Side-chain swaps in a minibinder for gamma-glutamylcyclotransferase

The target is a gamma-glutamylcyclotransferase from Pseudomonadota, or possibly one domain of it. Its site combines strands, neighbouring loops and a helix bearing several charged side chains.

Target sequence: MSKIAVIGFGSLLWDLDDLAPKVSGKWKMYEGPVLPLEFSLVSKKRHFALALVIDYLDGAPCPTCVIDSIRSDISASVADLAERERMAPSNIGFIDRDSGQSHSHRKETQETFWRWIKDTDYSGAVWTDGERNFETMAGKRFNLTTAQDHLWSLKGVSLEEARRYIREAPSQVQTPLRKALEDSPWWHHEPED

Starting binder, 63 residues: MNLFADFDLDKDYSSPEELVEQIMDYYRENHAQDGSFSEEEFTAFQDFVSKARREFREKKARQ

Predicted structure:
């Protein structure tokens, strides 16, 4: 029986949005592949908050989650996720055991998914395959200091969005930045009037 | 080379979630969190998690 995994590690876990009618069951919190993740994506549409992305330069290994797609066709599942992410389908990664085809911006990611899926009952998988952009957007190299400076510069709704995306990530997603922020009182303090 | 040499796979884990969480805790306690991650290390990491999941399933099937 064809069964397609939708991989989650960021906001999908708490907000399926348009994807909700396209999946069934609940998130299986530790059943996805281990991926190098970091909050190294600056999102303009999320008010310059930092979002999770697969990051082979600054990421740490994190277990990812799985939810079952209602689709039996990989192309339909790619389209479902692209619609939810408001992304071109070329930014949605996939593997398909039935055709032997796969896609990602990085060969390492495709290889990881191919090794992972062999130990599952899934016939394919789809994931958000965004690329880190911190250096381009912030004009600085990503590190724990520059990332915290970026977050510290955010105000109002931008700061609230940044807090939401980092605090609401599953506890299993323990990136270097998230760990550094745990020790930062300014990050936890709610602003007063 | 062996990122998980001292990890106890024989322990009686209560769920796949606990198993993977313990693997992640072991890694975080025993390796630098500087963000570097070679392709070889990543492959070894995923292979170990896959092995651990297989052994957990086999152990549960015998119960």
């Amino acid at each position: 029986m064809s069964k397609i995994a939708v991989i989650g590690f960021g906001s999908l876990l708490w907000d399926l949005d348009d994807l909700a009618p396209k999946v069934s069951g609940k998130w299986k919190m530790y059943e996805g592949p281990v991926l190098p993740l970091e909050f190294s994506l600056v999102s303009k549409k999320r008010h310059f908050a930092l979002a999770l992305v697969i990051d082979y330069l600054d990421g740490a290994p994190c277990p990812t989650c799985v939810i079952d797609s209602i689709r039996s066709d990989i192309s339909a599942s790619v389209a479902d996720l692209a619609e939810r992410e408001r992304m071109a389908p070329s930014n949605i990664g996939f593997i398909d055991r039935d055709s032997g085809q796969s896609h990602s911006h990085r060969k390492e990611t495709q290889e990881t998914f191919w090794r992972w899926i062999k130990d599952t009952d899934y016939s394919g998988a789809v994931w958000t395959d965004g690329e880190r952009n911190f250096e381009t957007m912030a004009g600085k190299r990503f590190n724990l200091t520059t990332a915290q400076d970026h977050l510290w510069s955010l105000k109002g709704v931008s700061l609230e969005e940044a807090r939401r995306y980092i605090r609401e990530a599953p506890s299993q997603v323990q990136t270097p930045l998230r760990k550094a922020l745990e020790d930062s009182p300014w990050w936890h303090h709610e602003p007063e009037d | 080379m062996n990122l998980f040499a001292d990890f106890d796979l024989d322990k009686d884990y209560s769920s796949p979630e606990e198993l993977v969480e313990q693997i992640m805790d072991y890694y975080r306690e025993n390796h630098a969190q500087d963000g570097s991650f070679s392709e070889e290390e990543f492959t070894a990491f995923q292979d170990f998690v896959s092995k651990a999941r297989r052994e957990f399933r086999e152990k549960k099937a015998r119960q």

The binder uses two helices and their connecting loop. Helix 1 lies against target Y30, P61 and P63, while helix 2 follows the target strand around V34 and reaches target R115 and D119. All structures and effects on binding here are a prediction model's presumably sensible estimates, and none is measured. Each variant is built on, and compared with, the best design so far, called the reference.

Binder R57, in helix 2, only grazes target D119. R57K would impair recognition of the target: true? Prediction: Not true; recognition stays steady. The lysine finds no lasting partner, but there seems little to lose. The starting design remains the reference.

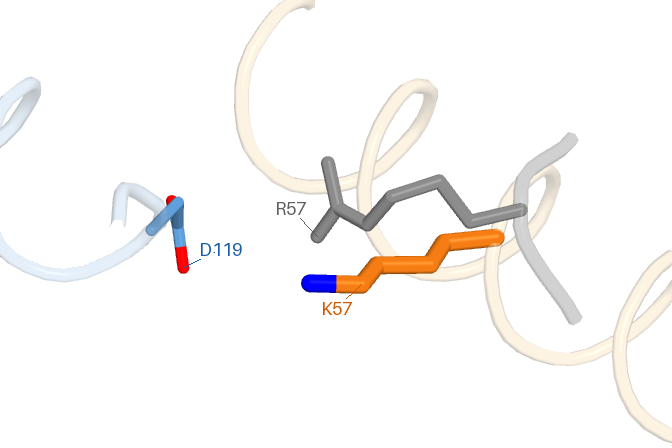
R57K near target D119, with the old side chain gray, the new one orange and target residues blue. Throughout, dashed lines are the polar contacts of just the one model drawn; the text follows the consensus of the predictions, so the two can differ.

Binder E17 and E21, in helix 1, rest against target Y30, while binder R57 grazes target D119. Does the binder bind better with E17L+E21L+R57F? Prediction: No, far worse. The binder cannot be placed reliably, so no contacts explain the drop and no single swap takes the blame. All are discarded.

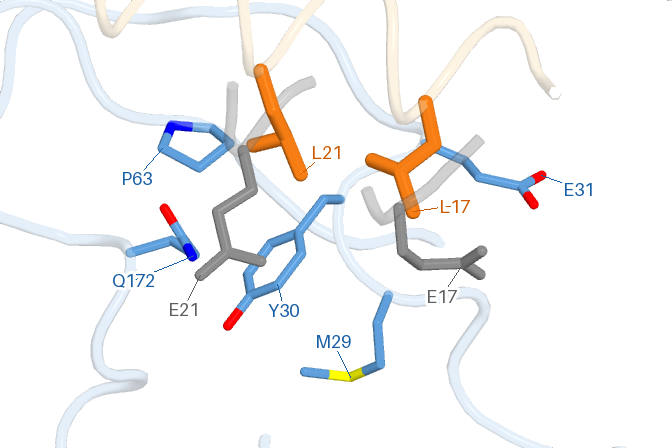
E17L and E21L with target M29, Y30, E31, P63 and Q172.

Binder Y27 in helix 1 and F45 in helix 2 both touch target P61, and the latter also meets target V34. Y27V+F45Y: keep or toss? Prediction: Either; binding is essentially unaffected. The valine loses contact, but the new tyrosine covers both target residues, which may suffice. The reference stands.

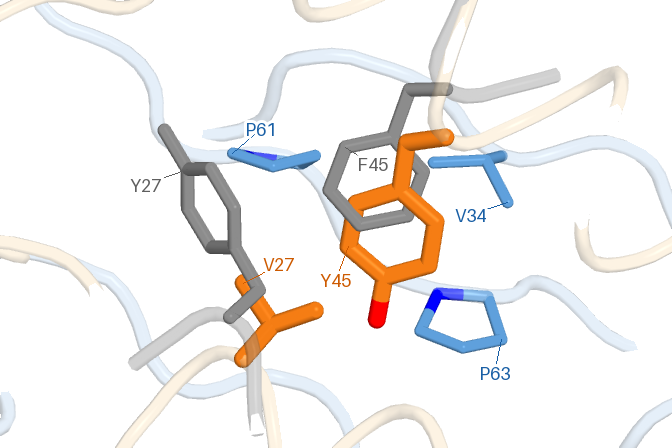
Y27V+F45Y with target V34, P61 and P63.

Binder M24 in helix 1 touches target P61 and P63, and binder loop residue F37 shares the first proline. Binder R53 in helix 2 hydrogen-bonds to the target backbone at Y30 and G32 and leans on target E31. In your view, does M24V+F37Y+R53E make the binder stick better? Prediction: No, it makes binding much worse. No dependable complex emerges, and the swaps are dropped. One suspect is the glutamate, which cannot donate arginine's hydrogen bonds and brings negative charge toward target E31.

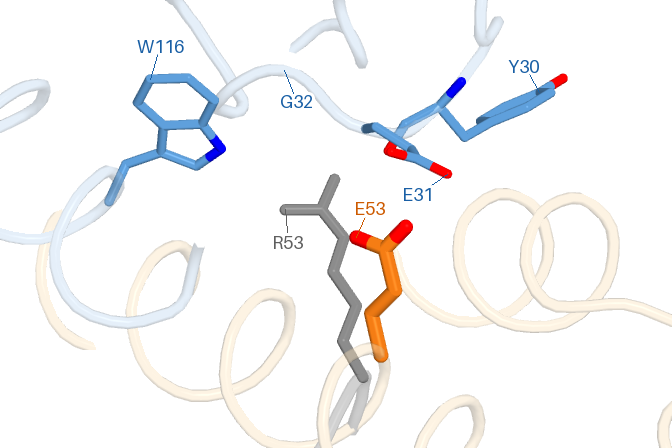
R53E with target Y30, E31, G32 and W116.

Binder R54, in helix 2, forms a salt bridge with target D119. R54H would impair recognition: true? Prediction: Not true; recognition holds steady. Histidine hardly reaches the aspartate, suggesting that this bridge is dispensable. The reference is unchanged.

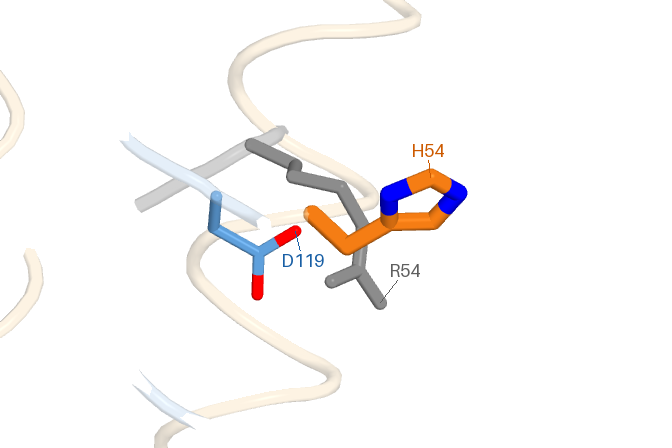
R54H beside target D119.

Binder S50, in helix 2, hydrogen-bonds to target D119. Is binding better with S50T? Prediction: No, about the same. Threonine touches the aspartate without the hydrogen bond, which probably contributes little. Serine stays.

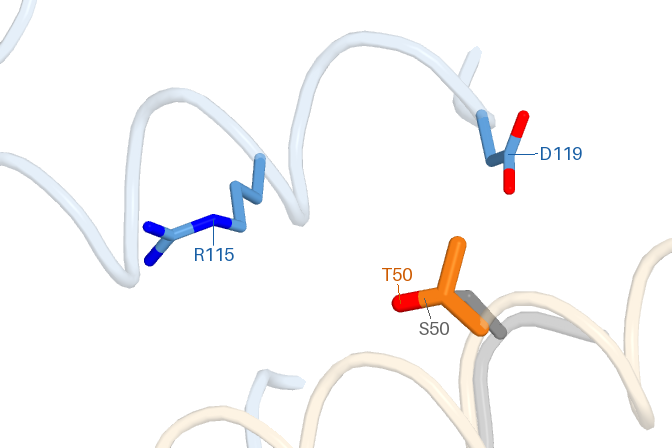
S50T with target R115 and D119.

Binder E17 lies against target Y30. E17K: keep or toss, binding-wise? Prediction: Either; binding hardly moves. Lysine lies against the same ring, so the contact likely depends more on the side chain's carbon stem than on its charge. The reference stands.

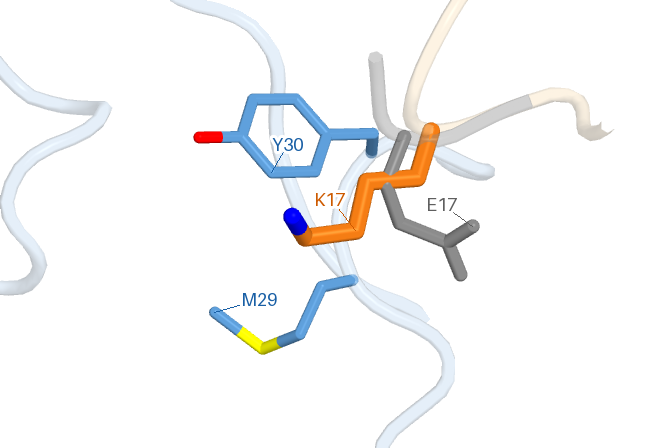
E17K with target M29 and Y30.

Binder E17 touches target Y30, binder S50 bonds to target D119, and binder R53 holds the target backbone. Would you expect E17K+S50A+R53D to make the binder stick better? Prediction: No, it makes binding far worse. The variant has no reliable placement and is dropped. Since E17K alone is tolerated, as is losing the serine's hydrogen bond, suspicion falls on R53D, though it is not isolated.

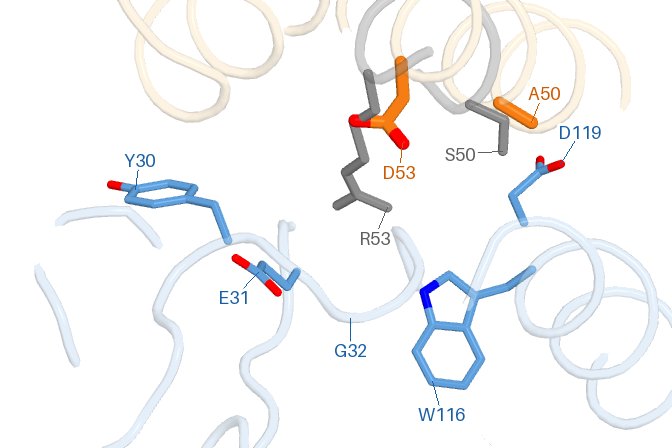
S50A and R53D with target Y30, E31, G32, W116 and D119.

Binder Q46, in helix 2, touches target P33 and hydrogen-bonds to the backbone of target V34. Q46N would impair recognition: true? Prediction: Not true; recognition improves. Asparagine keeps the bond and shifts its packing to target V34, while binder V49 loses that contact. An amide one carbon shorter may make the same bond with less flexibility to give up. This variant becomes the reference.

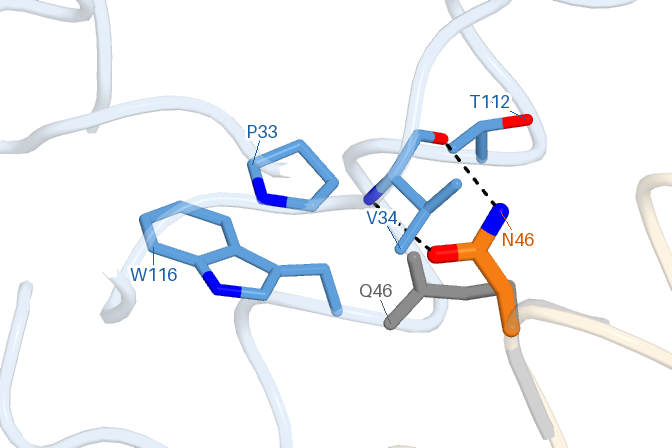
Q46N with target P33, V34, T112 and W116.

Binder M24 now touches target P63, and binder R53 still bonds to the backbone of target Y30 and G32. Does the binder bind better with M24W+R53A? Prediction: No, far worse. With no trustworthy complex, the cause is uncertain: tryptophan may crowd the interface, and alanine cannot make arginine's bonds. Neither is retained.

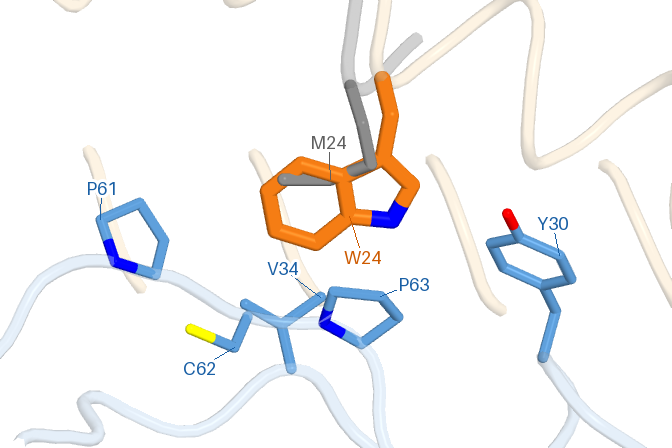
M24W with target Y30, V34, P61, C62 and P63.

In helix 1, binder V20 sits against target Y30 and P63, and binder E21 touches and hydrogen-bonds to that tyrosine. V20I+E21D: keep or toss? Prediction: Either; binding is about the same. Both conservative swaps preserve these contacts, which probably explains the tie. The reference stays.

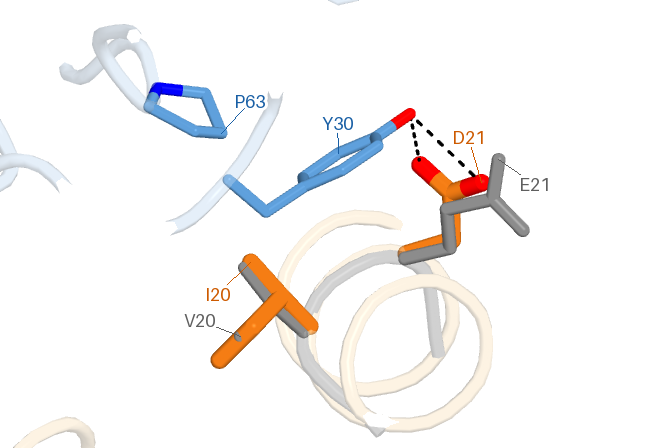
V20I+E21D with target Y30 and P63.

Binder E39, early in helix 2, touches target E108 and lies near target E111, both acidic like itself. Binder S50 bonds to target D119. Do you think E39R+S50Y makes the binder stick better? Prediction: No, binding stays roughly where it was. Arginine bridges to target E108 but approaches the positive target R106, while tyrosine trades the hydrogen bond for packing against target R115 and W116. Gains and losses may cancel, and neither swap is adopted.

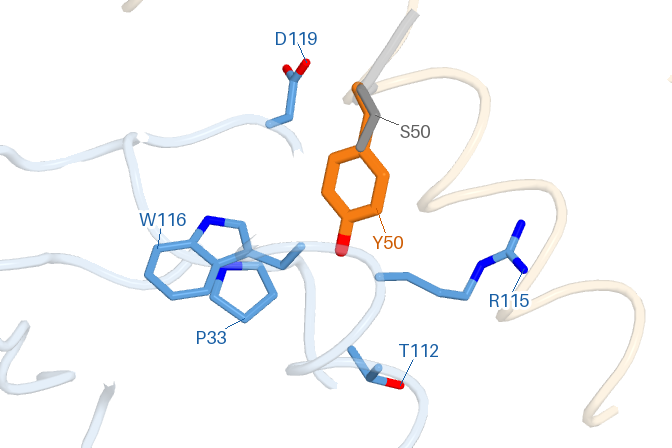
S50Y with target P33, T112, R115, W116 and D119.

Binder V20 touches target Y30 and P63, binder R28 in helix 1 touches target Q174, and binder D47 in helix 2 pairs with target R115. V20F+R28L+D47E would impair recognition: true? Prediction: True, recognition is impaired. Glutamate keeps the salt bridge, leucine merely brushes target K179, and phenylalanine exchanges target Y30 for V34. Binder E21 and M24 also lose packing, so the bulky ring may disturb helix 1, although the other swaps could contribute. The variant is set aside.

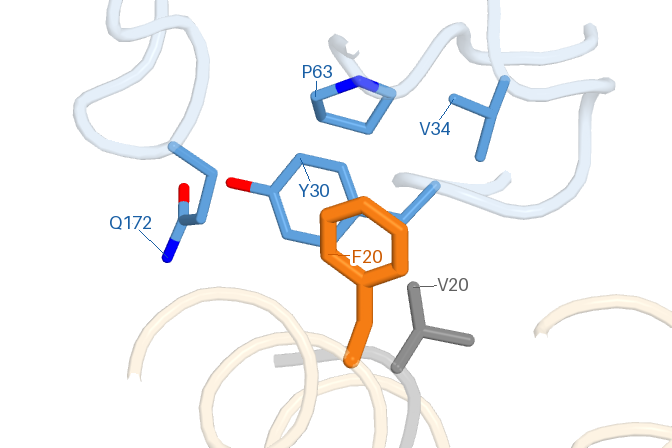
V20F with target Y30, V34, P63 and Q172.

Binder P16, early in helix 1, has no lasting target contact. Does the binder bind better with P16I? Prediction: Yes, far better. Isoleucine settles against target Y30, and binder R57 gains a salt bridge with target E31. The branched side chain probably extends the hydrophobic patch and may adjust how the binder sits. This is the new reference.

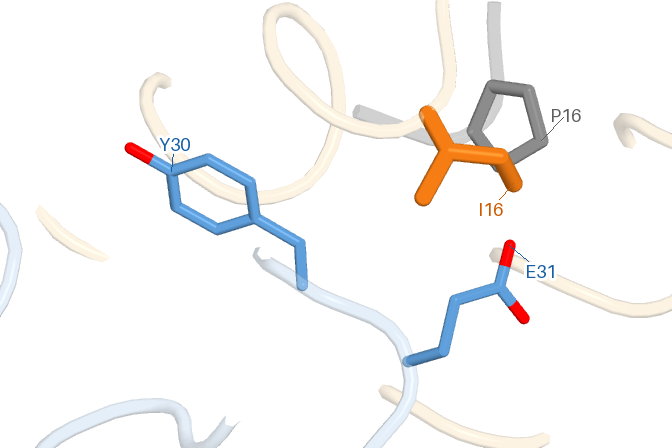
P16I with target Y30 and E31.

In helix 2, binder F42 contacts target V34, L35, P36 and T112, while binder R62 has no steady partner. F42L+R62A: keep or toss? Prediction: Keep; binding improves. Leucine touches only target P36 and alanine stays clear of the target, so the contacts do not explain the gain. Both swaps enter the reference.

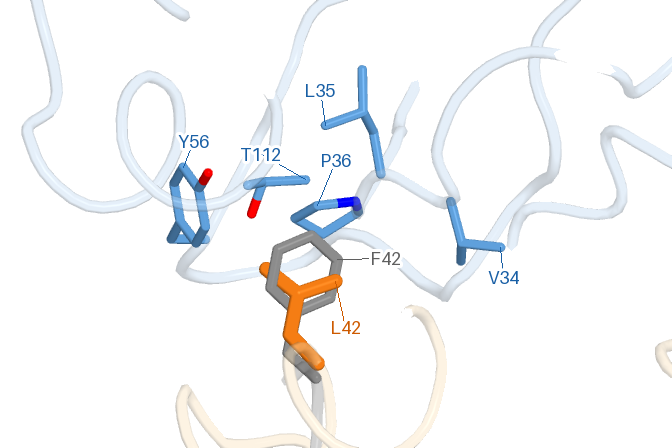
F42L with target V34, L35, P36, Y56 and T112.

Binder R28 now hydrogen-bonds to the backbone and side chain of target Q172 and touches target Q174. Would you say R28N makes the binder stick better? Prediction: No, binding stays about level. Asparagine bonds to target K179 instead, perhaps making up the loss. The reference keeps arginine.

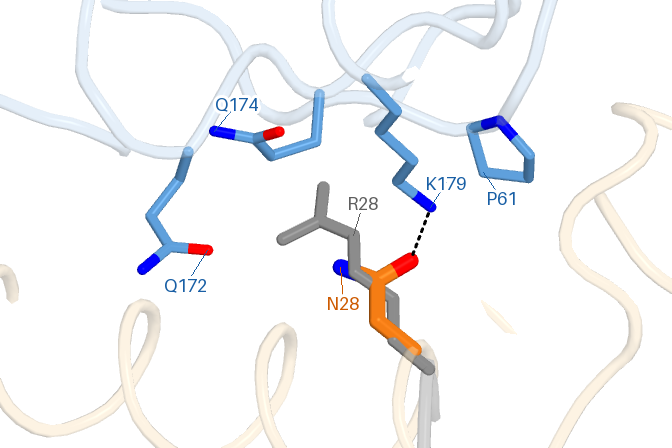
R28N with target P61, Q172, Q174 and K179.

Binder R57 now pairs with target E31. R57H would impair recognition: true? Prediction: True, recognition suffers. The shorter, mostly neutral histidine loses the bridge, and binder I16, E17 and E21 each lose a packing contact, though E21 gains a hydrogen bond to target Y30. The earlier R57K may be tolerated because that reference has no bridge here to lose, or because lysine keeps the charge. Arginine stays.

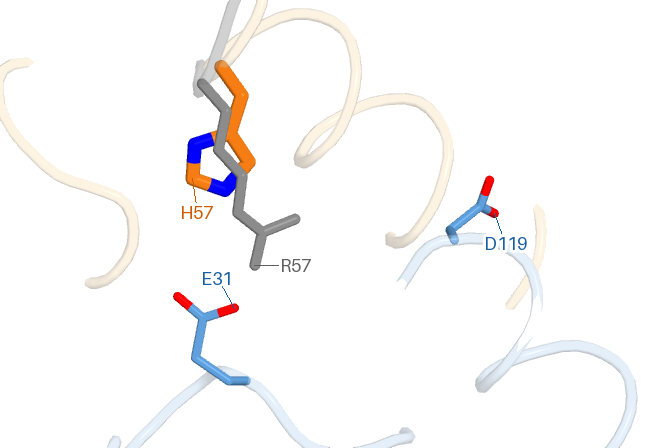
R57H with target E31 and D119.

Binder E21 touches target Y30 and Q172, binder T43 in helix 2 touches target R115, and binder F45 covers target V34 and P61. In your view, does E21I+T43L+F45I make the binder stick better? Prediction: Yes, it improves binding. Both isoleucines keep their predecessors' partners, and leucine skims target E111 and R115. Binder M24 gains target V34 and P61, and binder F37 gains target P36, suggesting a snugger nonpolar centre. No swap can be credited alone, and all are carried forward.

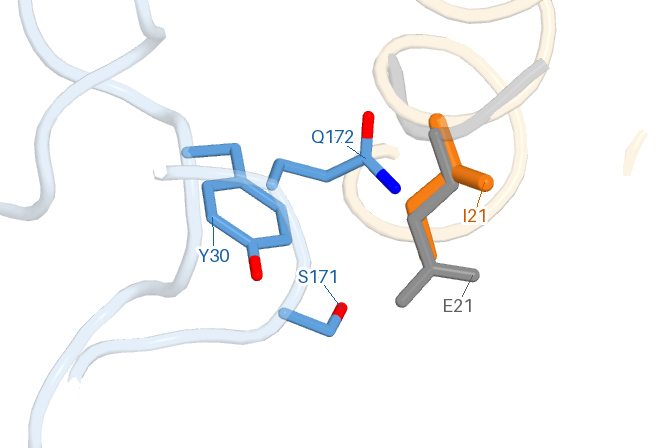
E21I with target Y30, S171 and Q172.

The best design overall is P16I+E21I+F42L+T43L+F45I+Q46N+R62A. It has a confidently modelled interface and is predicted to bind far better than the start.

Final sequence: MNLFADFDLDKDYSSIEELVIQIMDYYRENHAQDGSFSEEELLAINDFVSKARREFREKKAAQ

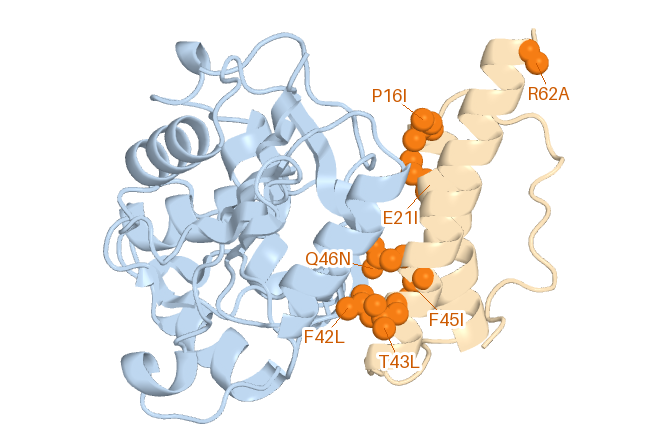
The whole final complex, with the target pale blue, the binder pale orange and side chains that differ from the start as orange spheres.

The predictions favor a binder with medium-sized nonpolar side chains over the target surface running through Y30, E31, V34, P36, P61 and P63. Binder I16, V20, I21, M24, L42 and I45 supply these, flanked by aromatic F37, and I16 has the clearest individual support. They also favor hydrogen bonds to the target backbone from a short amide at binder position 46 and an arginine at 53. With I16 present, binder R57 is favored opposite target E31. Binder positions 17, 27, 28, 39, 50 and 54 each accept some change.

The main thing to avoid is replacing binder R53: every variant lacking it is predicted to bind far worse, although each carries other swaps too. Large aromatics at binder positions 20 and 24, and the combination E17L+E21L+R57F, also look unfavorable on similarly mixed evidence.